The target is the head-to-tail stopper from Micromonosporaceae.

Target sequence: MSVDTLLARGRATAEALMVDECVIRRDGGTTYDPETGYPTPVTTEVYAGKCRIQQQTASAADRNVGEAAVLLLHLEVQVPMSVVGVQADDVVEVTASRHDPDLLGRRFRVRDLFHKTHATSRRIGCQEVTS

Starting binder sequence: HSPKERVKEQVKGTTDIMDLHDILLELALESKEALDEAIEAFRELAEKGIISEENFKILEGMYEDLSEAL

Modelled complex:
Amino acid sequence: MSVDTLLARGRATAEALMVDECVIRRDGGTTYDPETGYPTPVTTEVYAGKCRIQQQTASAADRNVGEAAVLLLHLEVQVPMSVVGVQADDVVEVTASRHDPDLLGRRFRVRDLFHKTHATSRRIGCQEVTS
Amino acid sequence: HSPKERVKEQVKGTTDIMDLHDILLELALESKEALDEAIEAFRELAEKGIISEENFKILEGMYEDLSEAL
């Protein structure tokens, strides 16, 4: 039995656990309408599809003494290993969440990319966007 | 360390099904014997309540699928 065959089975099983959906987008700067001059942000879609969202709650760290502590949600987003090209600072938007509808439409910035030779899913560490 | 000990050490950090699946696959890649020891360790952890019975049943399905491939 080959390593490739066993990995393919493991990855198929991991994909079956991905019951959520997300879109991952990259900021591409600004374009301007040549007739009006109005600025339009450019974004590129890196991925849209199934995922599994593993919510992690980070302990709040006081960023400013004398101001309210900000609790930022951390997610690990797991996508198929066929997904390539995700980079730090990409933005993940949750478009379907089977287990937590409160996550719908929330946006998370990619902070960590985990690379493991025999991973069953591509794991993306994300932190909630505060703005 | 033995496959059982490795499973128990790794589970101290997580009970998420995707993490447990990765552990099971990694040991399956080493040998059938390691895979068999891993599922037994998961059974012991489930009996102690460290991982849920629901997760253990999912892991059993994964074990059976991997075992058929080996």

Every structure and every effect on binding described here comes from computation, not from an experiment.

## Step 1: Two aspartates on helix 2

D19→E/D22→L is predicted to be severely damaging. In the starting design, both binder aspartates form salt bridges with target R123, and D22 also hydrogen-bonds to the backbone and side chain of target T120. The variant cannot be placed reliably on the target. Leucine cannot make those polar bonds, a plausible cause, though the longer glutamate may contribute too.

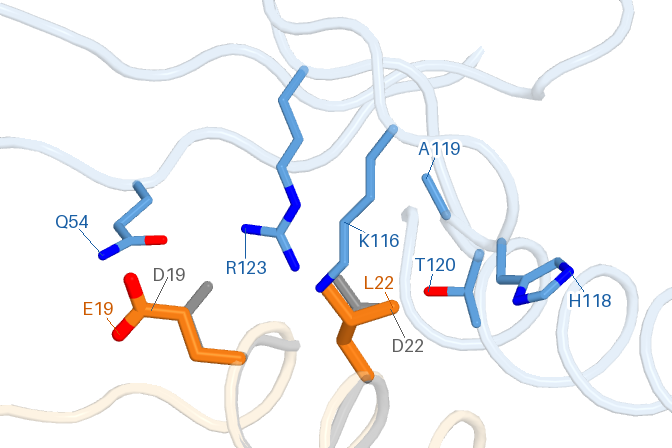
D19→E/D22→L laid onto the earlier pose, with old side chains gray, new ones orange and target residues, including T120 and R123, blue. In every panel, a dashed line is a polar contact in that particular model; only those that persist from model to model count as bonds in the text.

## Step 2: Lysine at 66

L66→K is predicted to be tolerated, with no gain, so the starting design remains the running best. On binder helix 4, the leucine only grazes target L6, and the lysine only grazes target R9. The pose shifts, but there is apparently little packing here to lose.

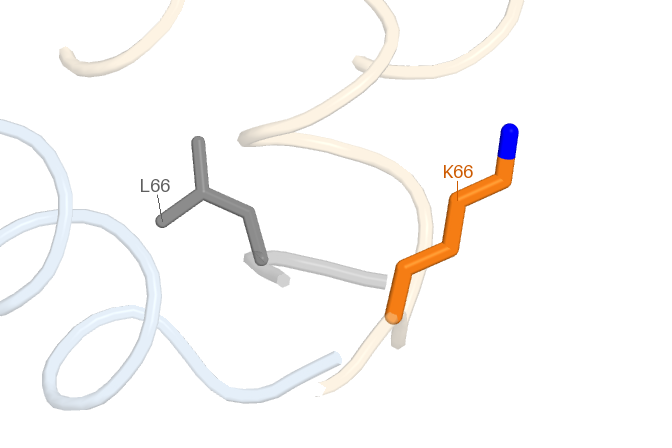
L66→K, with the old binder laid onto the new pose and no target residue near enough to draw.

## Step 3: Positions 17 and 19

I17→Y/D19→Q is expected to reduce affinity sharply. Binder I17 rests against target L17, and D19 pairs with target R123. The variant has no dependable pose. Tyrosine may be too bulky, or neutralizing D19 may cost more than it saves in repulsion from nearby target E76.

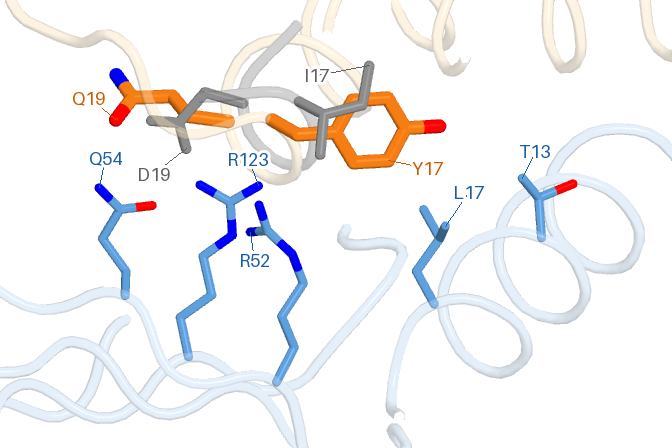
I17→Y/D19→Q near target L17, R52 and R123.

## Step 4: A charge reversal

E68→K is expected to leave affinity about the same and is not kept. The glutamate on binder helix 4 brushes target R9, while the lysine has no lasting contact. Such a marginal interaction probably contributes little in this design.

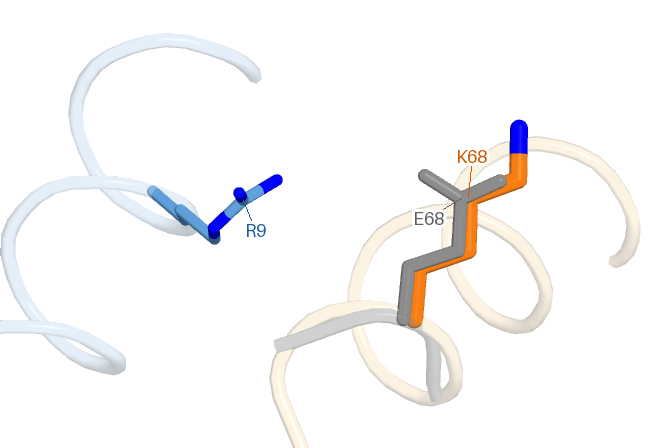
E68→K beside target R9.

## Step 5: Phenylalanine at 18

M18→F is computed to be neutral, leaving the running best unchanged. Binder M18, on helix 2, nestles among target A14, L17, R52 and Q78, and its backbone hydrogen-bonds to R123. Phenylalanine preserves all of this and also reaches target M18 and S121. The site seems to have room for a ring without rewarding it.

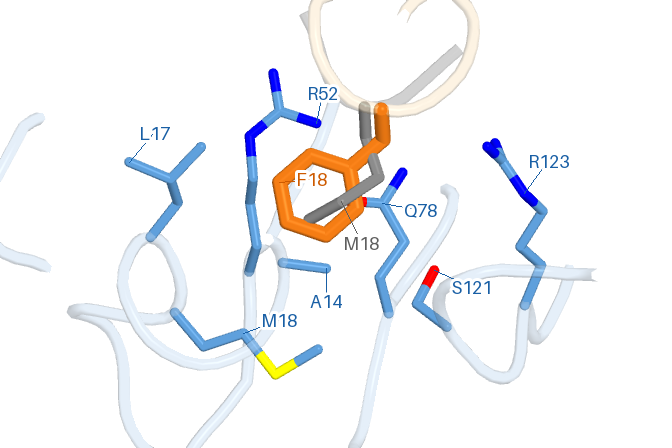
M18→F among target A14, L17, M18, R52, Q78 and S121.

## Step 6: A pair of glutamines

With D16→Q/M18→Q, the modelled interface deteriorates badly. Binder D16, in a loop, forms a salt bridge with target R52, which M18 also touches. No convincing pose emerges for the variant. The lost charge, the polar amide in a partly hydrophobic site, or both could be responsible.

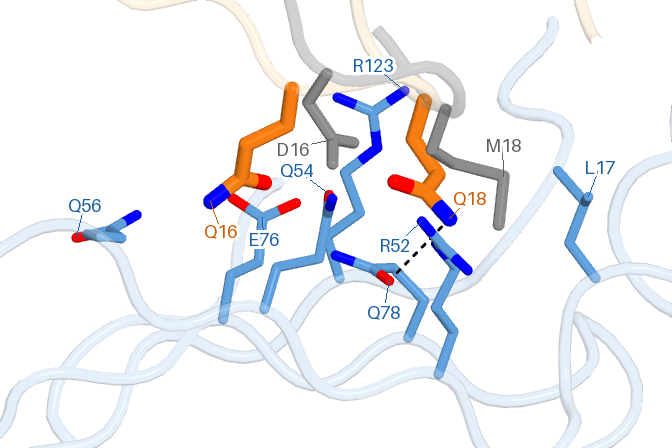
D16→Q/M18→Q near target L17, R52, Q54 and Q78.

## Step 7: Serine at 29

L29→S is computed to be strongly unfavorable. This leucine on binder helix 2 lies against target V3, L6 and H118, and with serine the binder's placement becomes uncertain. A small polar side chain probably leaves this patch uncovered.

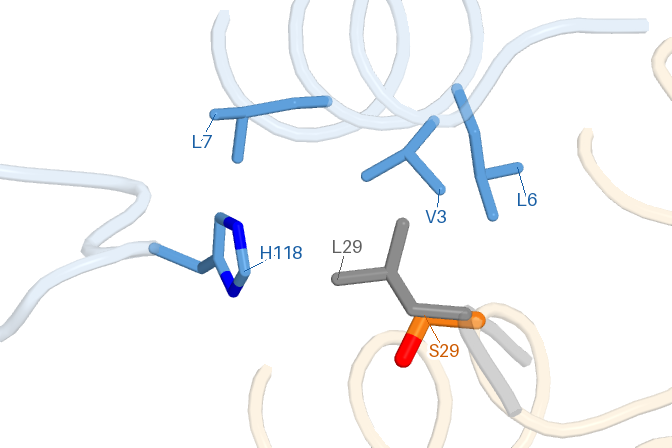
L29→S facing target V3, L6, L7 and H118.

## Step 8: Glutamine at 21

H21→Q is expected to enhance affinity and gives a new running best. The histidine on binder helix 2 presses against target G10, T13, A14 and T120, whereas glutamine only skims this surface. Elsewhere, binder D16 gains a hydrogen bond to target Q54, and binder D65 loses its salt bridge to target R9. Perhaps the rigid ring fits awkwardly, and a flexible side chain lets the helix settle.

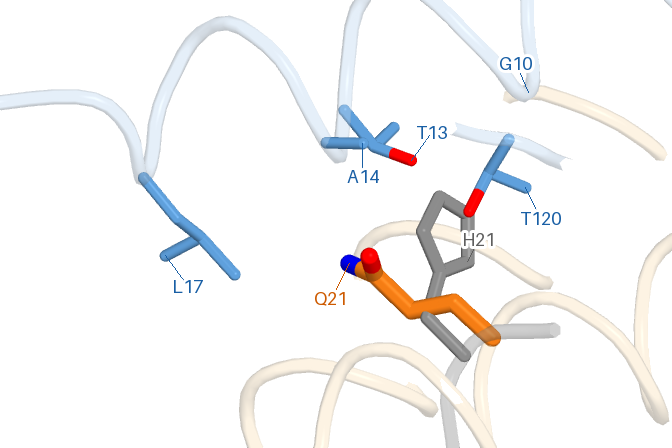
H21→Q beside target G10, T13, A14, L17 and T120.

## Step 9: Serine at 65

D65→S is predicted to be advantageous and is carried forward. Either residue, on binder helix 4, hydrogen-bonds to target R9 through its backbone, so the local contacts do not explain the gain. It may be indirect, as binder Q21 now packs against target A14, and binder L70 against target M1.

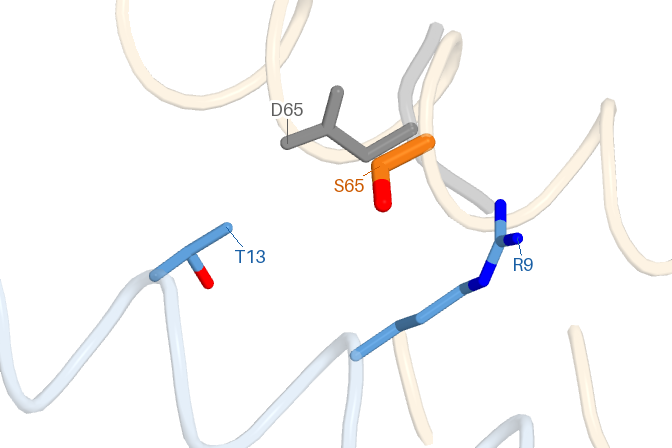
D65→S near target R9 and T13.

## Step 10: Glycine in a loop

S31→G is predicted to make no real difference and is set aside. Neither residue holds a contact with the target. Binder D22 and E26 lose polar bonds to target K116 and H118, respectively, suggesting that those bonds are dispensable.

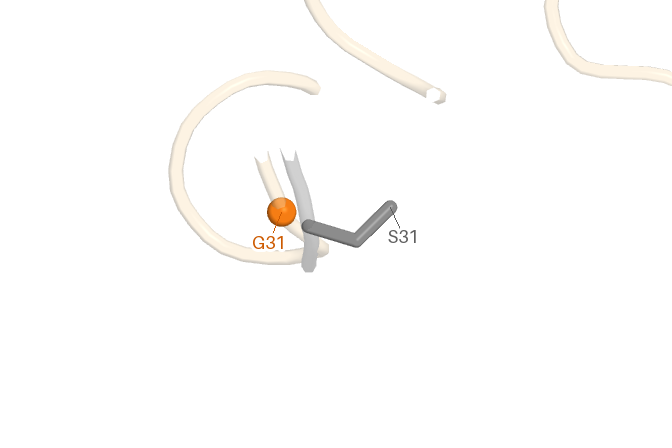
S31→G, with no target residue close enough to show.

## Step 11: Two isoleucines

K8→I/Q21→I is expected to help, and both mutations join the running best. Position 8, on binder helix 1, has no stable target contact before or after. At 21, glutamine packs only against target A14, while isoleucine also engages T13 and T120. A branched hydrocarbon suits the methyl groups of alanine and threonine, making I21 the likelier contributor, although neither mutation is tested alone.

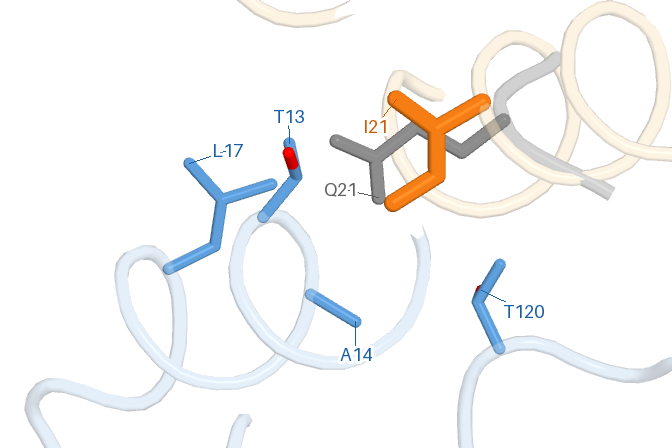
Q21→I against target T13, A14, L17 and T120.

## Step 12: Lysine at 29

L29→K is predicted to be tolerated but is not adopted. Lysine keeps the leucine's contact with target V3 while giving up L6 and H118. Given the result with serine, length may be what matters here, since lysine's hydrocarbon stem can cover part of the patch.

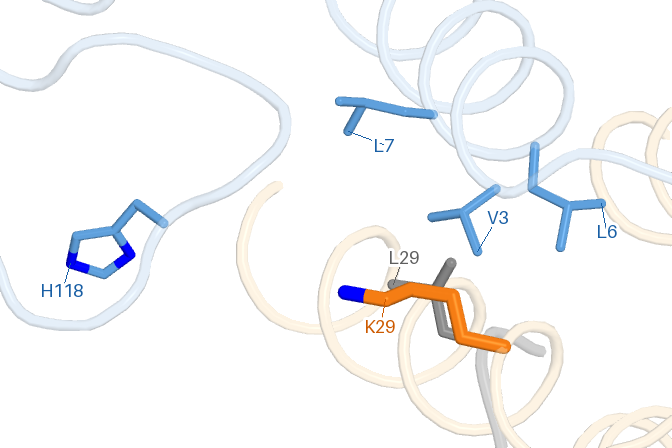
L29→K facing target V3, L6, L7 and H118.

## Step 13: Positions 18 and 65

M18→Q/S65→Y is expected to hurt greatly. Binder Q18 hydrogen-bonds to target T120 and S121 but abandons the methionine's packing with target A14, L17, M18 and R52, along with the backbone bond to R123. Binder Y65 retains the backbone bond to target R9 and adds packing there. The losses point to position 18, though tyrosine could share the blame.

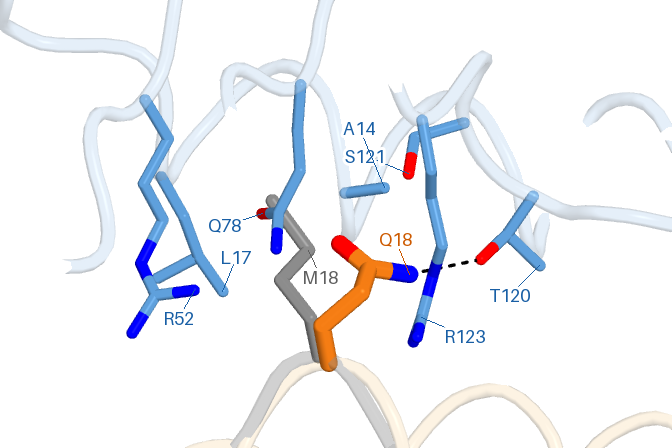
M18→Q among target A14, L17, Q78, T120, S121 and R123.

## Step 14: Phenylalanine on helix 1

Q10→F leaves predicted affinity essentially unchanged and is dropped. Neither side chain engages the target consistently, so the ring presumably has nothing to add.

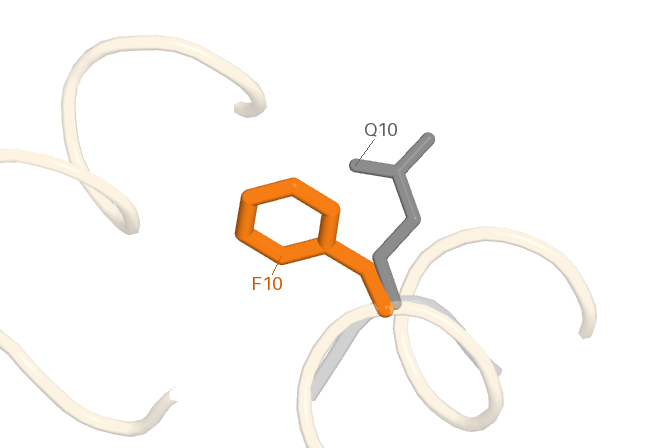
Q10→F, with no target residue within drawing range.

## Step 15: Leucine at 18

M18→L is computed to be unfavorable. Leucine holds on to target A14, R52 and Q78 and the backbone bond to R123, but loses target L17 and M18. Being hydrophobic is apparently not enough, as the shorter, branched side chain lacks methionine's reach.

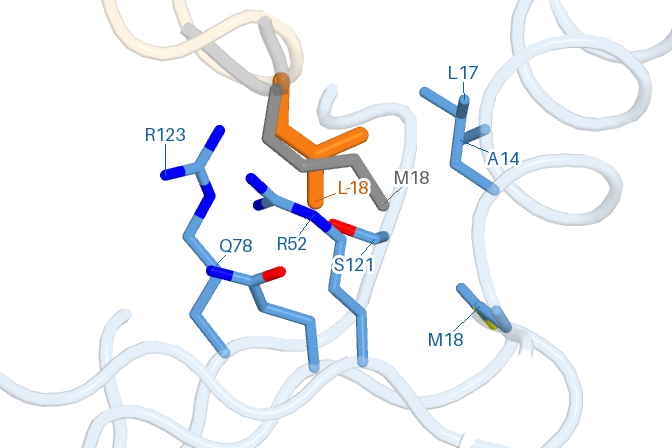
M18→L surrounded by target A14, L17, M18, R52 and Q78.

## Step 16: Aspartate at 65

The reversion S65→D is computed to be neutral, so serine stays. The backbone bond to target R9 persists with either residue. Serine's advantage in step 9 may therefore depend on the surrounding sequence, which has since changed.

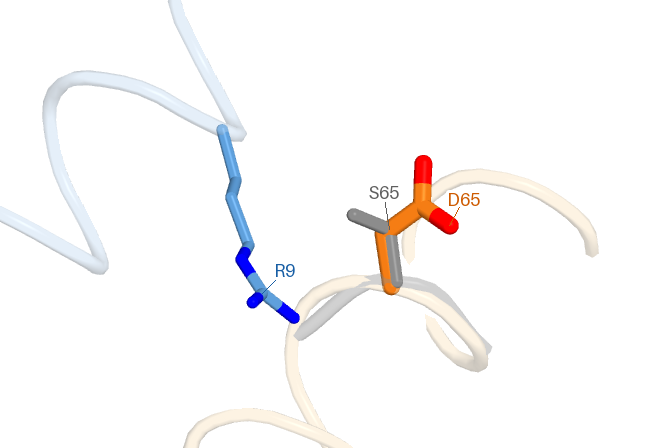
S65→D next to target R9.

## Step 17: Positions 18 and 69

M18→L/A69→E is expected to reduce affinity. On binder helix 4, A69 touches target M1 and R9, while glutamate lies against T5, L6 and R9 and forms a salt bridge with the arginine. Binder L18 again misses target L17 and M18. Since leucine alone is also computed to be unfavorable, the new salt bridge seems unable to make up for it.

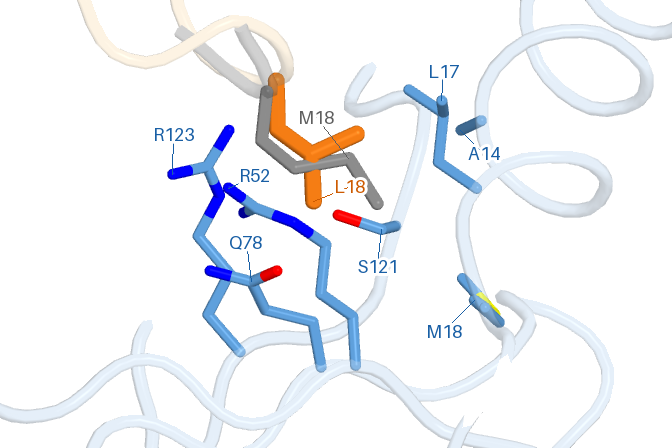
M18→L in the double mutant, with target A14, L17, M18, R52 and Q78.

## Step 18: Two phenylalanines

M18→F/L66→F is predicted to be tolerated, without displacing the running best. Binder F18 keeps the methionine's contacts and adds target S121, while F66 extends the leucine's contact with target L6 to R9 and G10. As in step 5, more contact does not by itself raise predicted affinity.

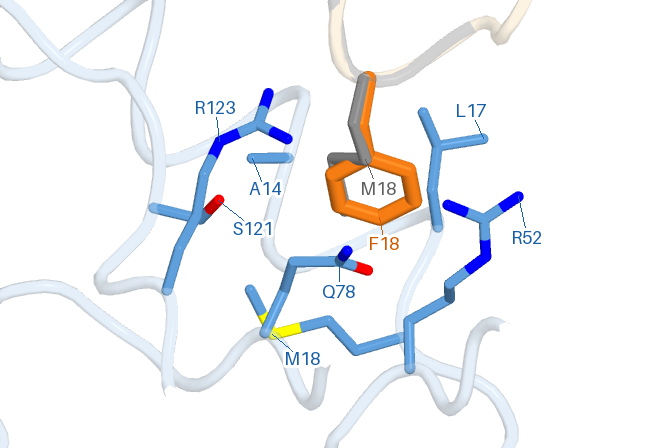
M18→F in the double mutant, with target A14, L17, M18, R52, Q78 and S121.

## The final design

The best design overall comes from step 11 and carries K8→I/H21→I/D65→S relative to the start. Its interface is modelled with confidence and is computed to be far more favorable than the original.

Final binder sequence: HSPKERVIEQVKGTTDIMDLIDILLELALESKEALDEAIEAFRELAEKGIISEENFKILEGMYESLSEAL

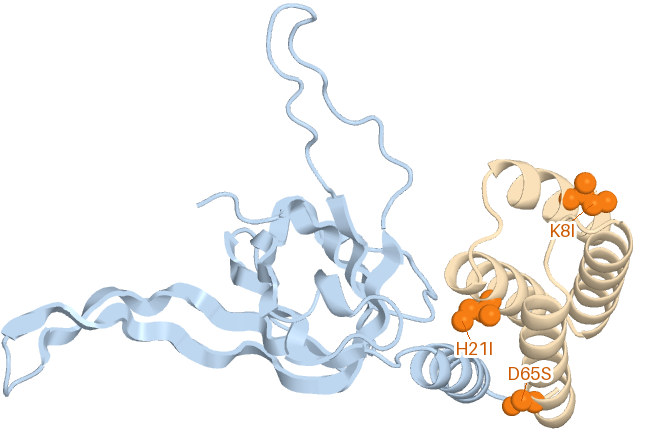
The final complex, with the target pale blue, the binder pale orange and the side chains changed by K8→I/H21→I/D65→S as orange spheres.

## What this target wants

The predictions favor a binder whose helix 2 lays hydrophobic side chains along the target's helical surface from V3 to L17. Binder position 18 needs a large nonpolar residue, methionine or phenylalanine, that reaches target L17 and M18. Leucine falls short, and both variants with glutamine there fare very poorly. Position 21 appears best suited to isoleucine, flanked by binder I17 and L25. At 29, leucine or lysine serves, but serine should be avoided.

The predictions also favor keeping the binder's acidic cluster, with D16 facing target R52, D19 and D22 facing R123, and D22 hydrogen-bonded to T120. Every variant that alters one of these loses a reliable pose, although each carries two mutations, so their individual importance is uncertain.

Helix 4 is more forgiving, accepting varied side chains at 66 and 68 and either serine or aspartate at 65, whose backbone bonds to target R9. In these models, extra contacts along that helix do not compensate for lost packing at binder position 18.